Q: Which surface of the target does the binder cover? The target is a putative pterin-4-alpha-carbinolamine dehydratase from Sphaerotilus, and the binder is a nanobody.

Target sequence: MQHQDLLDPDALRLALAELPLWTLDTERGTLTRRLRFASFAEAFGFMAEIALHAERHDHHPEWFNVYNRVDVAWTSHDVQGVSARDVVMARLCDAAAARRLQTPAP

Starting nanobody: QVKLEESGGGLVQAGGSLRLSCAASGRSLSDYVMGWFRQTPGKERELVAAISWSGSVTHYADSVKGRFTISRDNAKSTVYLQMNSLKPEDTAVYYCAAGDVLGAKLYWGPGTQVTVSS

Structure prediction before any mutation:
């Protein structure tokens, strides 16, 4: 048995070094990023891709969408803070965003 | 599994420099966030410096900014910590750590002692 979902402070500090676009809110125990896409369609495509990852990993975001803006937050209520699963999902978000934010509009 | 081994520690006078190396074997470093931690007896381990897998993002503790530089050479599977303008309070065991991208698991080296005399 191991506590893979518990993110010790050293692991968290090291992981955040590769997630410079994310903000850790230590009071709420959340890892957040605000994204702005070229259009609603791109924002929705991002959310749809992340939703599929969230279902596969059984770990779901707290997020807000208006038009081309998506505010994404990851937290793990069972450990009352940020766990390794939140970091994994944040990396998936970065990959999905990079594919959409750097691709020229069709 | 990645295996890490530090080298380059030792005794140095205040104001001096040391360069720590962390050699990896078993697996390539290209998929790891790499970091240097340090610990003195009776205190919590402190993240000193970190570098992203691509090398494009670095992080430093406030106590070492401007004095220490982290770098990586993925072709040699090695991470470096250049430590300049050393102070007695930099005395600690320095540990190399590799952070697994998918699981946030850390792999640790055995540590190397750095002692800065006044």
């Amino acid at each position: 048995m191991q506590h893979q979902d518990l993110l010790d402070p050293d692991a968290l500090r090291l992981a955040l070094a590769e997630l410079p676009l994310w903000t850790l809110d230590t009071e709420r125990g959340t890892l957040t990023r605000r994204l702005r896409f070229a259009s609603f369609a791109e924002a929705f495509g991002f959310m749809a891709e992340i939703a599929l990852h969230a279902e596969r990993h059984d770990h779901h975001p707290e997020w807000f969408n208006v038009y081309n803006r998506v505010d994404v937050a990851w937290t793990s209520h069972d450990v009352q803070g940020v766990s390794a699963r939140d970091v994994v999902m944040a990396r998936l978000c970065d990959a999905a965003a990079a594919r959409r934010l750097q691709t020229p509009a069709p | 599994q990645v295996k890490l081994e530090e080298s380059g520690g030792g005794l140095v006078q205040a104001g001096g420099s040391l360069r720590l190396s962390c050699a990896a074997s078993g697996r390539s470093l290209s998929d790891y966030v790499m970091g240097w931690f340090r610990q003195t007896p009776g205190k919590e381990r402190e993240l000193v410096a970190a570098i992203s897998w691509s090398g494009s993002v670095t992080h430093y503790a406030d106590s070492v900014k401007g004095r220490f530089t982290i770098s990586r050479d993925n072709a040699k599977s090695t991470v470096y910590l250049q430590m300049n303008s050393l102070k007695p309070e930099d005395t600690a065991v320095y540990y190399c750590a590799a952070g697994d991208v998918l699981g946030a698991k850390l792999y640790w080296g055995p540590g190397t002692q750095v002692t800065v005399s006044s």

A: The site spans the target's N-terminal segment, Q4 to D8, a helical stretch from D10 to E18, the loop residue P20, and a second helical stretch bearing A84, V87, V88 and R91. Numbering is sequential along each chain, with no antibody scheme. All structures here, and all gains, losses and neutral results, are computational estimates, not measurements.

Q: The starting nanobody is our reference until a mutant beats it. It has no reliable pose, so its CDR3 residue L102 has no assignable contacts. Can L102Y be regarded as beneficial for engaging the target?

A: Yes, it is predicted to be beneficial, and it becomes the reference. Y102 rests against the target's V88. A broad aromatic ring may help settle the loop on this nonpolar spot.

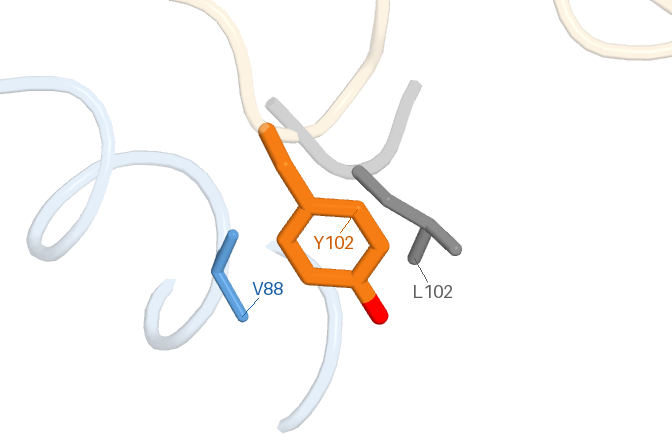
L102Y beside the target's V88, with the old side chain gray, the new one orange and target residues blue. Dashes in these pictures mark polar contacts in a single prediction; some don't hold up in repeat predictions, and the text doesn't count them.

Q: G99, also in CDR3, only grazes the target's L14. Is G99L harmful or helpful to the complex?

A: Helpful, by prediction, so it carries forward. L99 contacts the target's A11, L14 and A15, probably covering a hydrophobic helix face that glycine leaves bare. The binder's F37 also gains L14 and V101 gains V87, while L106 leaves L14.

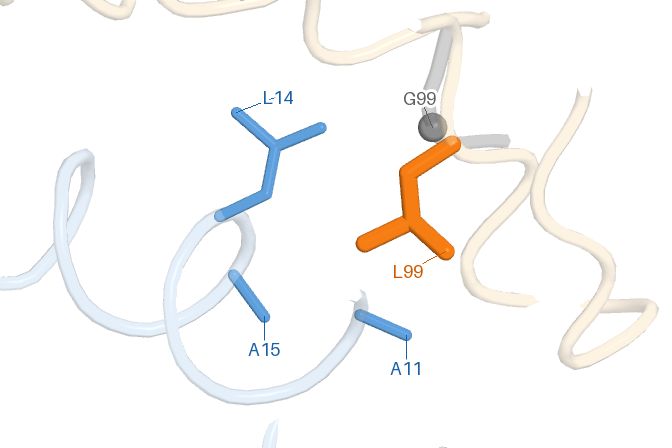
G99L with the target's A11, L14 and A15.

Q: Give me a call on L99A, which shortens that leucine lying on A11, L14 and A15: keep, cut, or indifferent?

A: Cut; predicted binding worsens sharply, and the model no longer places the nanobody reliably. With glycine and alanine both inferior, position 99 appears to need enough nonpolar bulk to reach the helix.

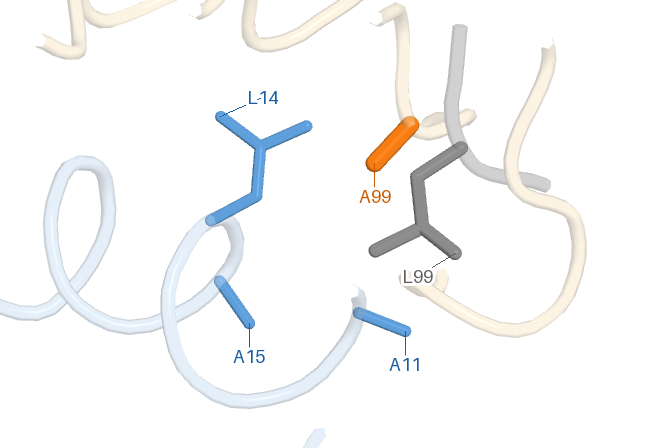
L99A with the target's A11, L14 and A15.

Q: W53 in CDR2 just brushes the target's E18 and R91. Is W53M an improvement or a regression?

A: Neither; it is computed to perform on par, and the reference stands. M53 brushes the same residues, while the binder's V57 loses contact with E18. The tryptophan ring seems to contribute little.

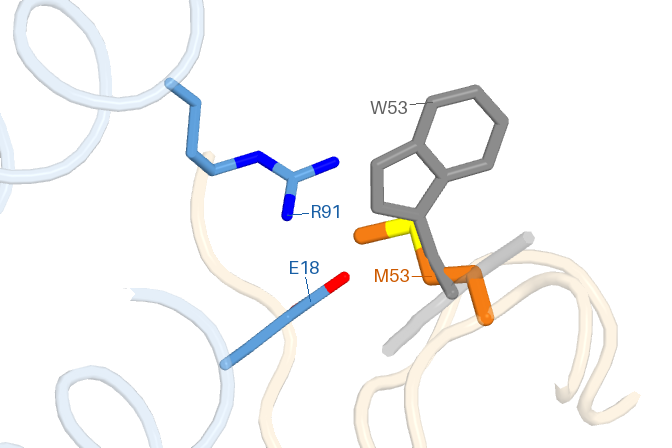
W53M with the target's E18 and R91.

Q: V33 in CDR1 touches the target's L14 and E18, W53 skims E18 and R91, and V57 in CDR2 touches E18 and P20. Can V33Q+W53V+V57F be regarded as beneficial?

A: Yes, the prediction improves, and all three enter the reference. Q33 keeps valine's contacts and adds hydrogen bonds to E18, R91 and the L14 backbone. V53 makes no lasting contact, and F57 covers A17, E18 and P20. The binder's S52 gains E18, while L99 loses A11. Glutamine's amide, both donor and acceptor, plausibly suits these polar partners, but this mutant cannot apportion the credit.

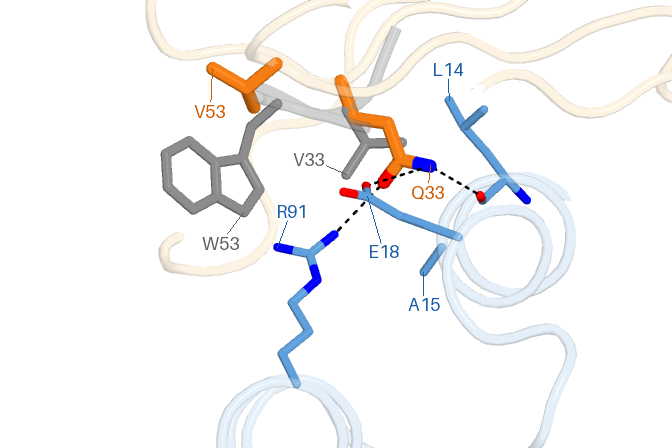
V33Q and W53V with the target's L14, A15, E18 and R91.

Q: F57 now lies across A17, E18 and P20. Is F57T harmful or helpful?

A: Neither; it is roughly neutral in the model, and F57 stays. T57 has no persistent target contact, which suggests that the ring's contacts carry little weight.

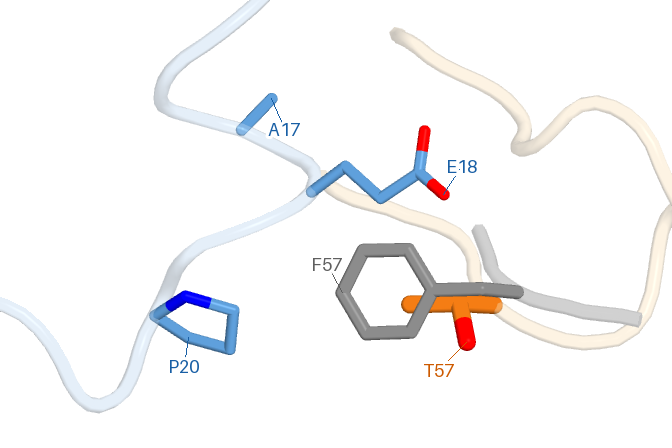
F57T with the target's A17, E18 and P20.

Q: H59 in CDR2 touches the target's A17. What is your call on H59Y?

A: Indifferent; predicted binding is flat, so H59 remains. Y59 meets the same alanine, whose lone methyl probably offers a larger ring nothing extra.

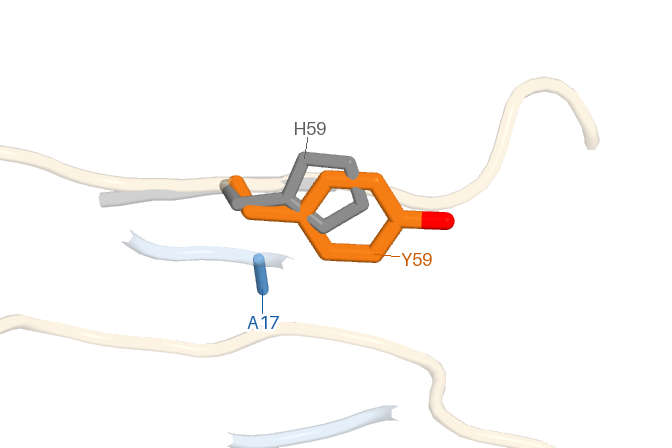
H59Y with the target's A17.

Q: Q33 contacts L14 and E18 and hydrogen-bonds to E18, R91 and the L14 backbone. Is Q33Y an improvement or a regression?

A: A large predicted regression, so it is dropped. Y33 touches L14, A15, E18 and R91, and the binder's L99 regains A11, but of the hydrogen bonds only the one to R91 survives. The rigid ring may be too bulky here. Touching more residues need not mean fitting better.

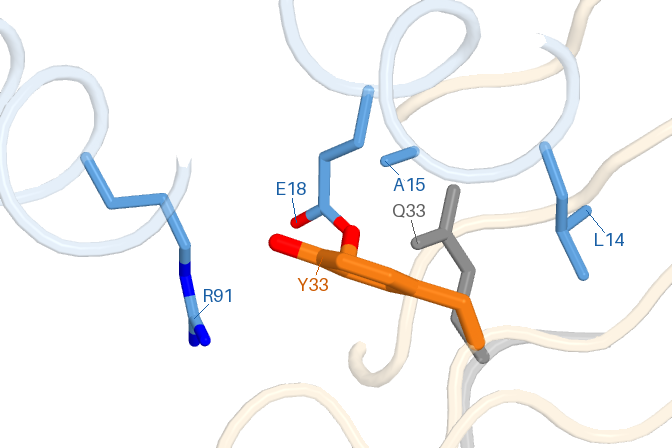
Q33Y with the target's L14, A15, E18 and R91.

Q: V101 in CDR3 sits against the target's A84, V87 and R91. Can V101I be regarded as beneficial?

A: Yes, it is computed to be beneficial and joins the reference. I101 contacts L7, A84, V87 and V88. Isoleucine retains valine's branching and adds a carbon, which likely fills this hydrophobic patch more fully.

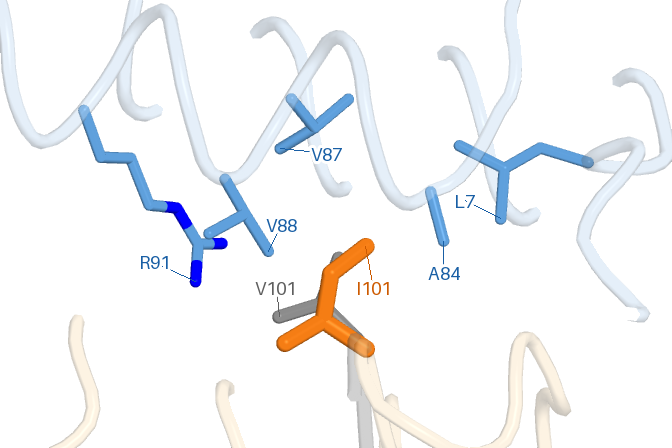
V101I with the target's L7, A84, V87, V88 and R91.

Q: In this reference, Q33 touches L14 and hydrogen-bonds to its backbone and to R91. Is the reversion Q33V harmful or helpful?

A: Harmful in the prediction, so Q33 stays. V33 touches L14 and E18, but its side chain cannot form hydrogen bonds, which may be the cost in this setting. Neighbours shift too: the binder's L47 moves from L14 to R13, V53 gains a backbone hydrogen bond to E18, L99 gains A11, F57 loses E18 and H59 loses A17.

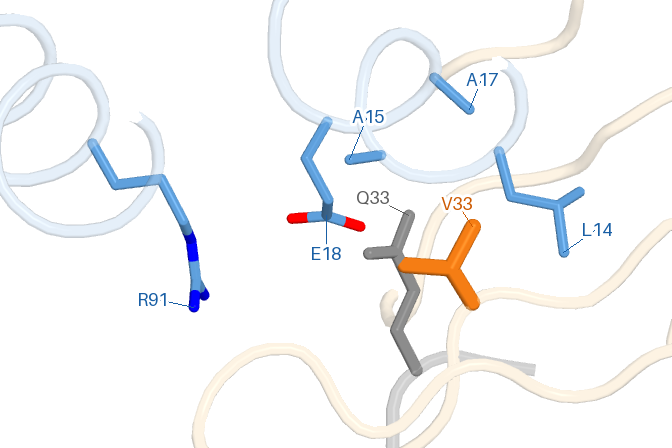
Q33V with the target's L14, A15, A17, E18 and R91.

Q: Q33 still has those bonds, V53 has no stable contact, and G103 in CDR3 grazes the target's Q4. Keep, cut, or indifferent on Q33V+V53M+G103S?

A: Keep; predicted binding improves, making this the reference. V33 touches L14 and E18, M53 lies against E18 and hydrogen-bonds to it through the backbone, and S103 still only grazes Q4. The binder's L47, F57, H59 and L99 shift as with Q33V alone, and Y102 gains a hydrogen bond to R91, perhaps replacing glutamine's. Since Q33V alone is unfavorable, the gain presumably depends on V53M, G103S or the combination. A substitution's value can change with its neighbours.

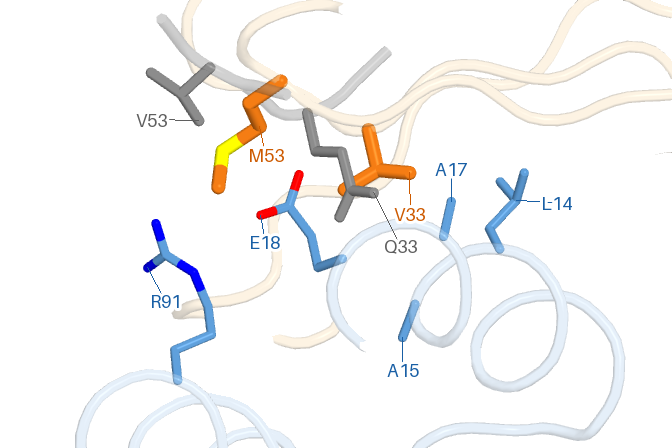
Q33V and V53M with the target's L14, A15, A17, E18 and R91.

Q: A50 in CDR2 hardly reaches L14 and A17. In CDR3, Y102 touches V88 and hydrogen-bonds to R91, and A104 touches D5. Is A50V+Y102W+A104N an improvement or a regression?

A: A steep regression in the model, and it is discarded. V50 contacts L14, N104 lies against L7 and A84, and the binder's S52 and F57 gain A17. W102, however, leaves V88 and scarcely reaches R91. Losing tyrosine's packing and hydrogen bond is a plausible cause, though none of the substitutions is tested alone.

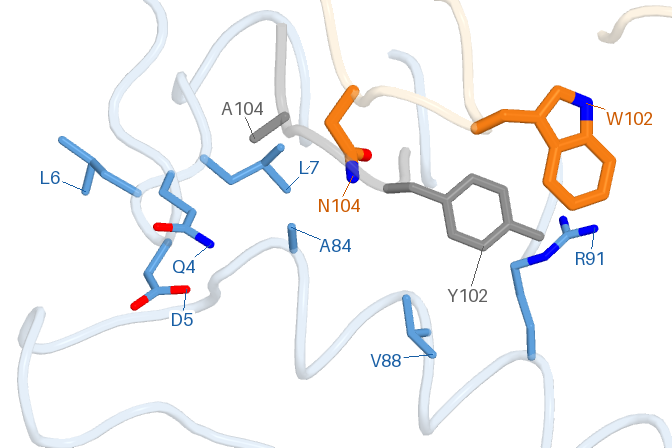
A104N and Y102W with the target's Q4, D5, L6, L7, A84, V88 and R91.

Q: F57 now touches only the target's P20. Can F57S be regarded as beneficial?

A: No, it is predicted to be inconsequential, and F57 stays. S57 trades that contact for a hydrogen bond to the A17 backbone. As with threonine, the position appears tolerant of a small polar residue.

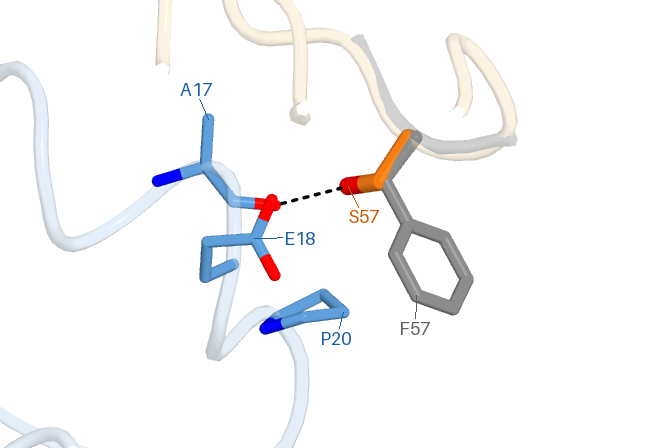
F57S with the target's A17, E18 and P20.

Q: I101 currently rests on the target's V87 and R91. Is I101M harmful or helpful?

A: Very harmful, by prediction, so isoleucine remains. M101 lands on A15 and E18 instead. The binder's Y102 loses both V88 and its bond to R91, and A104 loses D5. Hydrophobicity alone seems insufficient: a compact, branched side chain may hold CDR3 in place where flexible methionine does not.

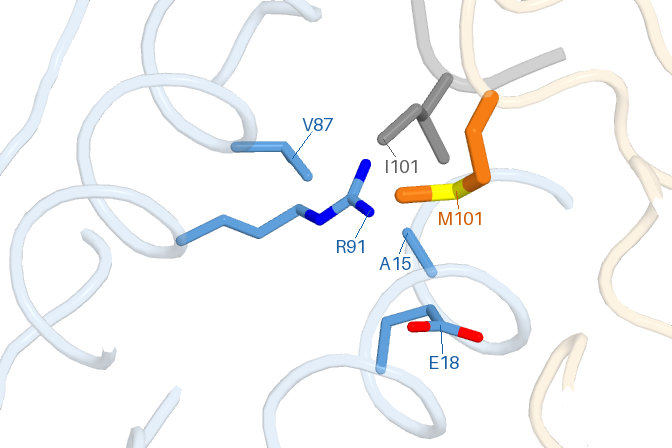
I101M with the target's A15, E18, V87 and R91.

Q: S52 in CDR2 touches E18, F57 touches P20, and I101 touches V87 and R91. What is your call on S52N+F57Y+I101R?

A: Cut; computed binding falls steeply. N52 only skims A17 and E18, and Y57 contacts A17 and P20. R101 leaves V87 and forms a salt bridge with E18, but sits against the like-charged R91. The binder's M53 loses its backbone bond to E18, and Y102 loses V88 and its bond to R91. The resemblance to I101M makes I101R a suspect, without isolating it.

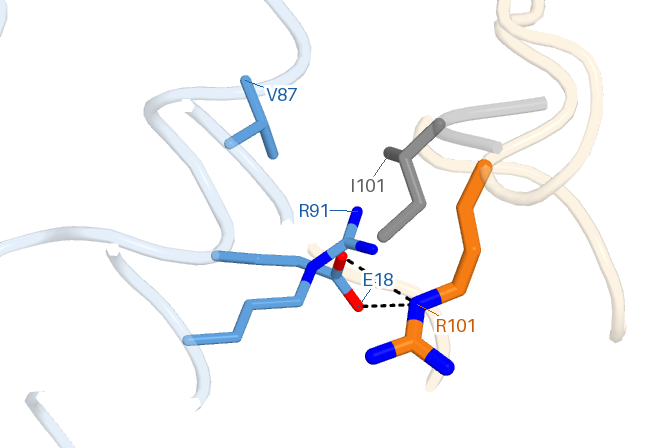
I101R with the target's E18, V87 and R91.

Q: Is S52N alone, replacing that serine against E18, an improvement or a regression?

A: Neither; it is predicted to perform on par, and S52 stays. N52 touches A17 and E18. The preceding loss therefore probably comes from I101R, F57Y or the combination, and the tolerance at 57 points toward I101R.

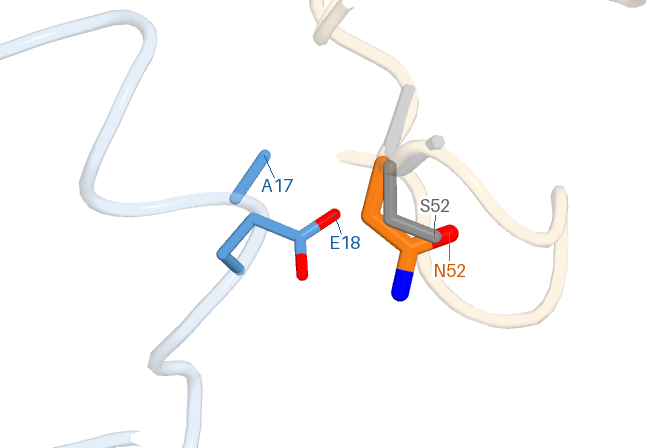
S52N with the target's A17 and E18.

Q: Which design is best overall?

A: The one carrying W53M+V57F+G99L+V101I+L102Y+G103S, with position 33 back at valine. It is predicted to bind far better than the start, with a confidently modelled interface.

Its sequence: QVKLEESGGGLVQAGGSLRLSCAASGRSLSDYVMGWFRQTPGKERELVAAISMSGSFTHYADSVKGRFTISRDNAKSTVYLQMNSLKPEDTAVYYCAALDIYSAKLYWGPGTQVTVSS

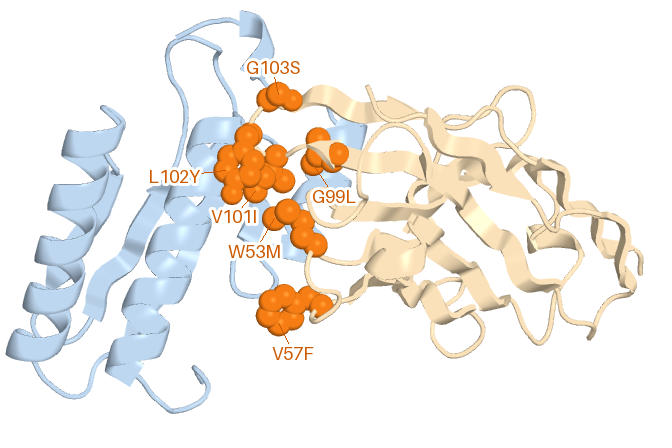
The whole final complex, with the target pale blue, the binder pale orange and side chains that differ from the start as orange spheres.

Q: What does this target want from a binder?

A: The predictions favor a CDR3 that covers both helical stretches: leucine at 99 on the target's A11, L14 and A15, branched isoleucine at 101 on V87 and R91, and tyrosine at 102 touching V88 and bonding to R91. Around the target's L14 and E18, they favor glutamine at 33, or better, valine accompanied by M53 and S103.

The binder's F37, L106 and W108 also contact the target's D10, R45 forms a salt bridge with it, and L47 touches R13, though no substitution tests these. Positions 52, 57 and 59 tolerate the single substitutions tried.

The predictions disfavor a small residue at 99, tyrosine at 33 and methionine at 101. Arginine at 101 and tryptophan at 102 also warrant caution, although both appear only alongside other substitutions.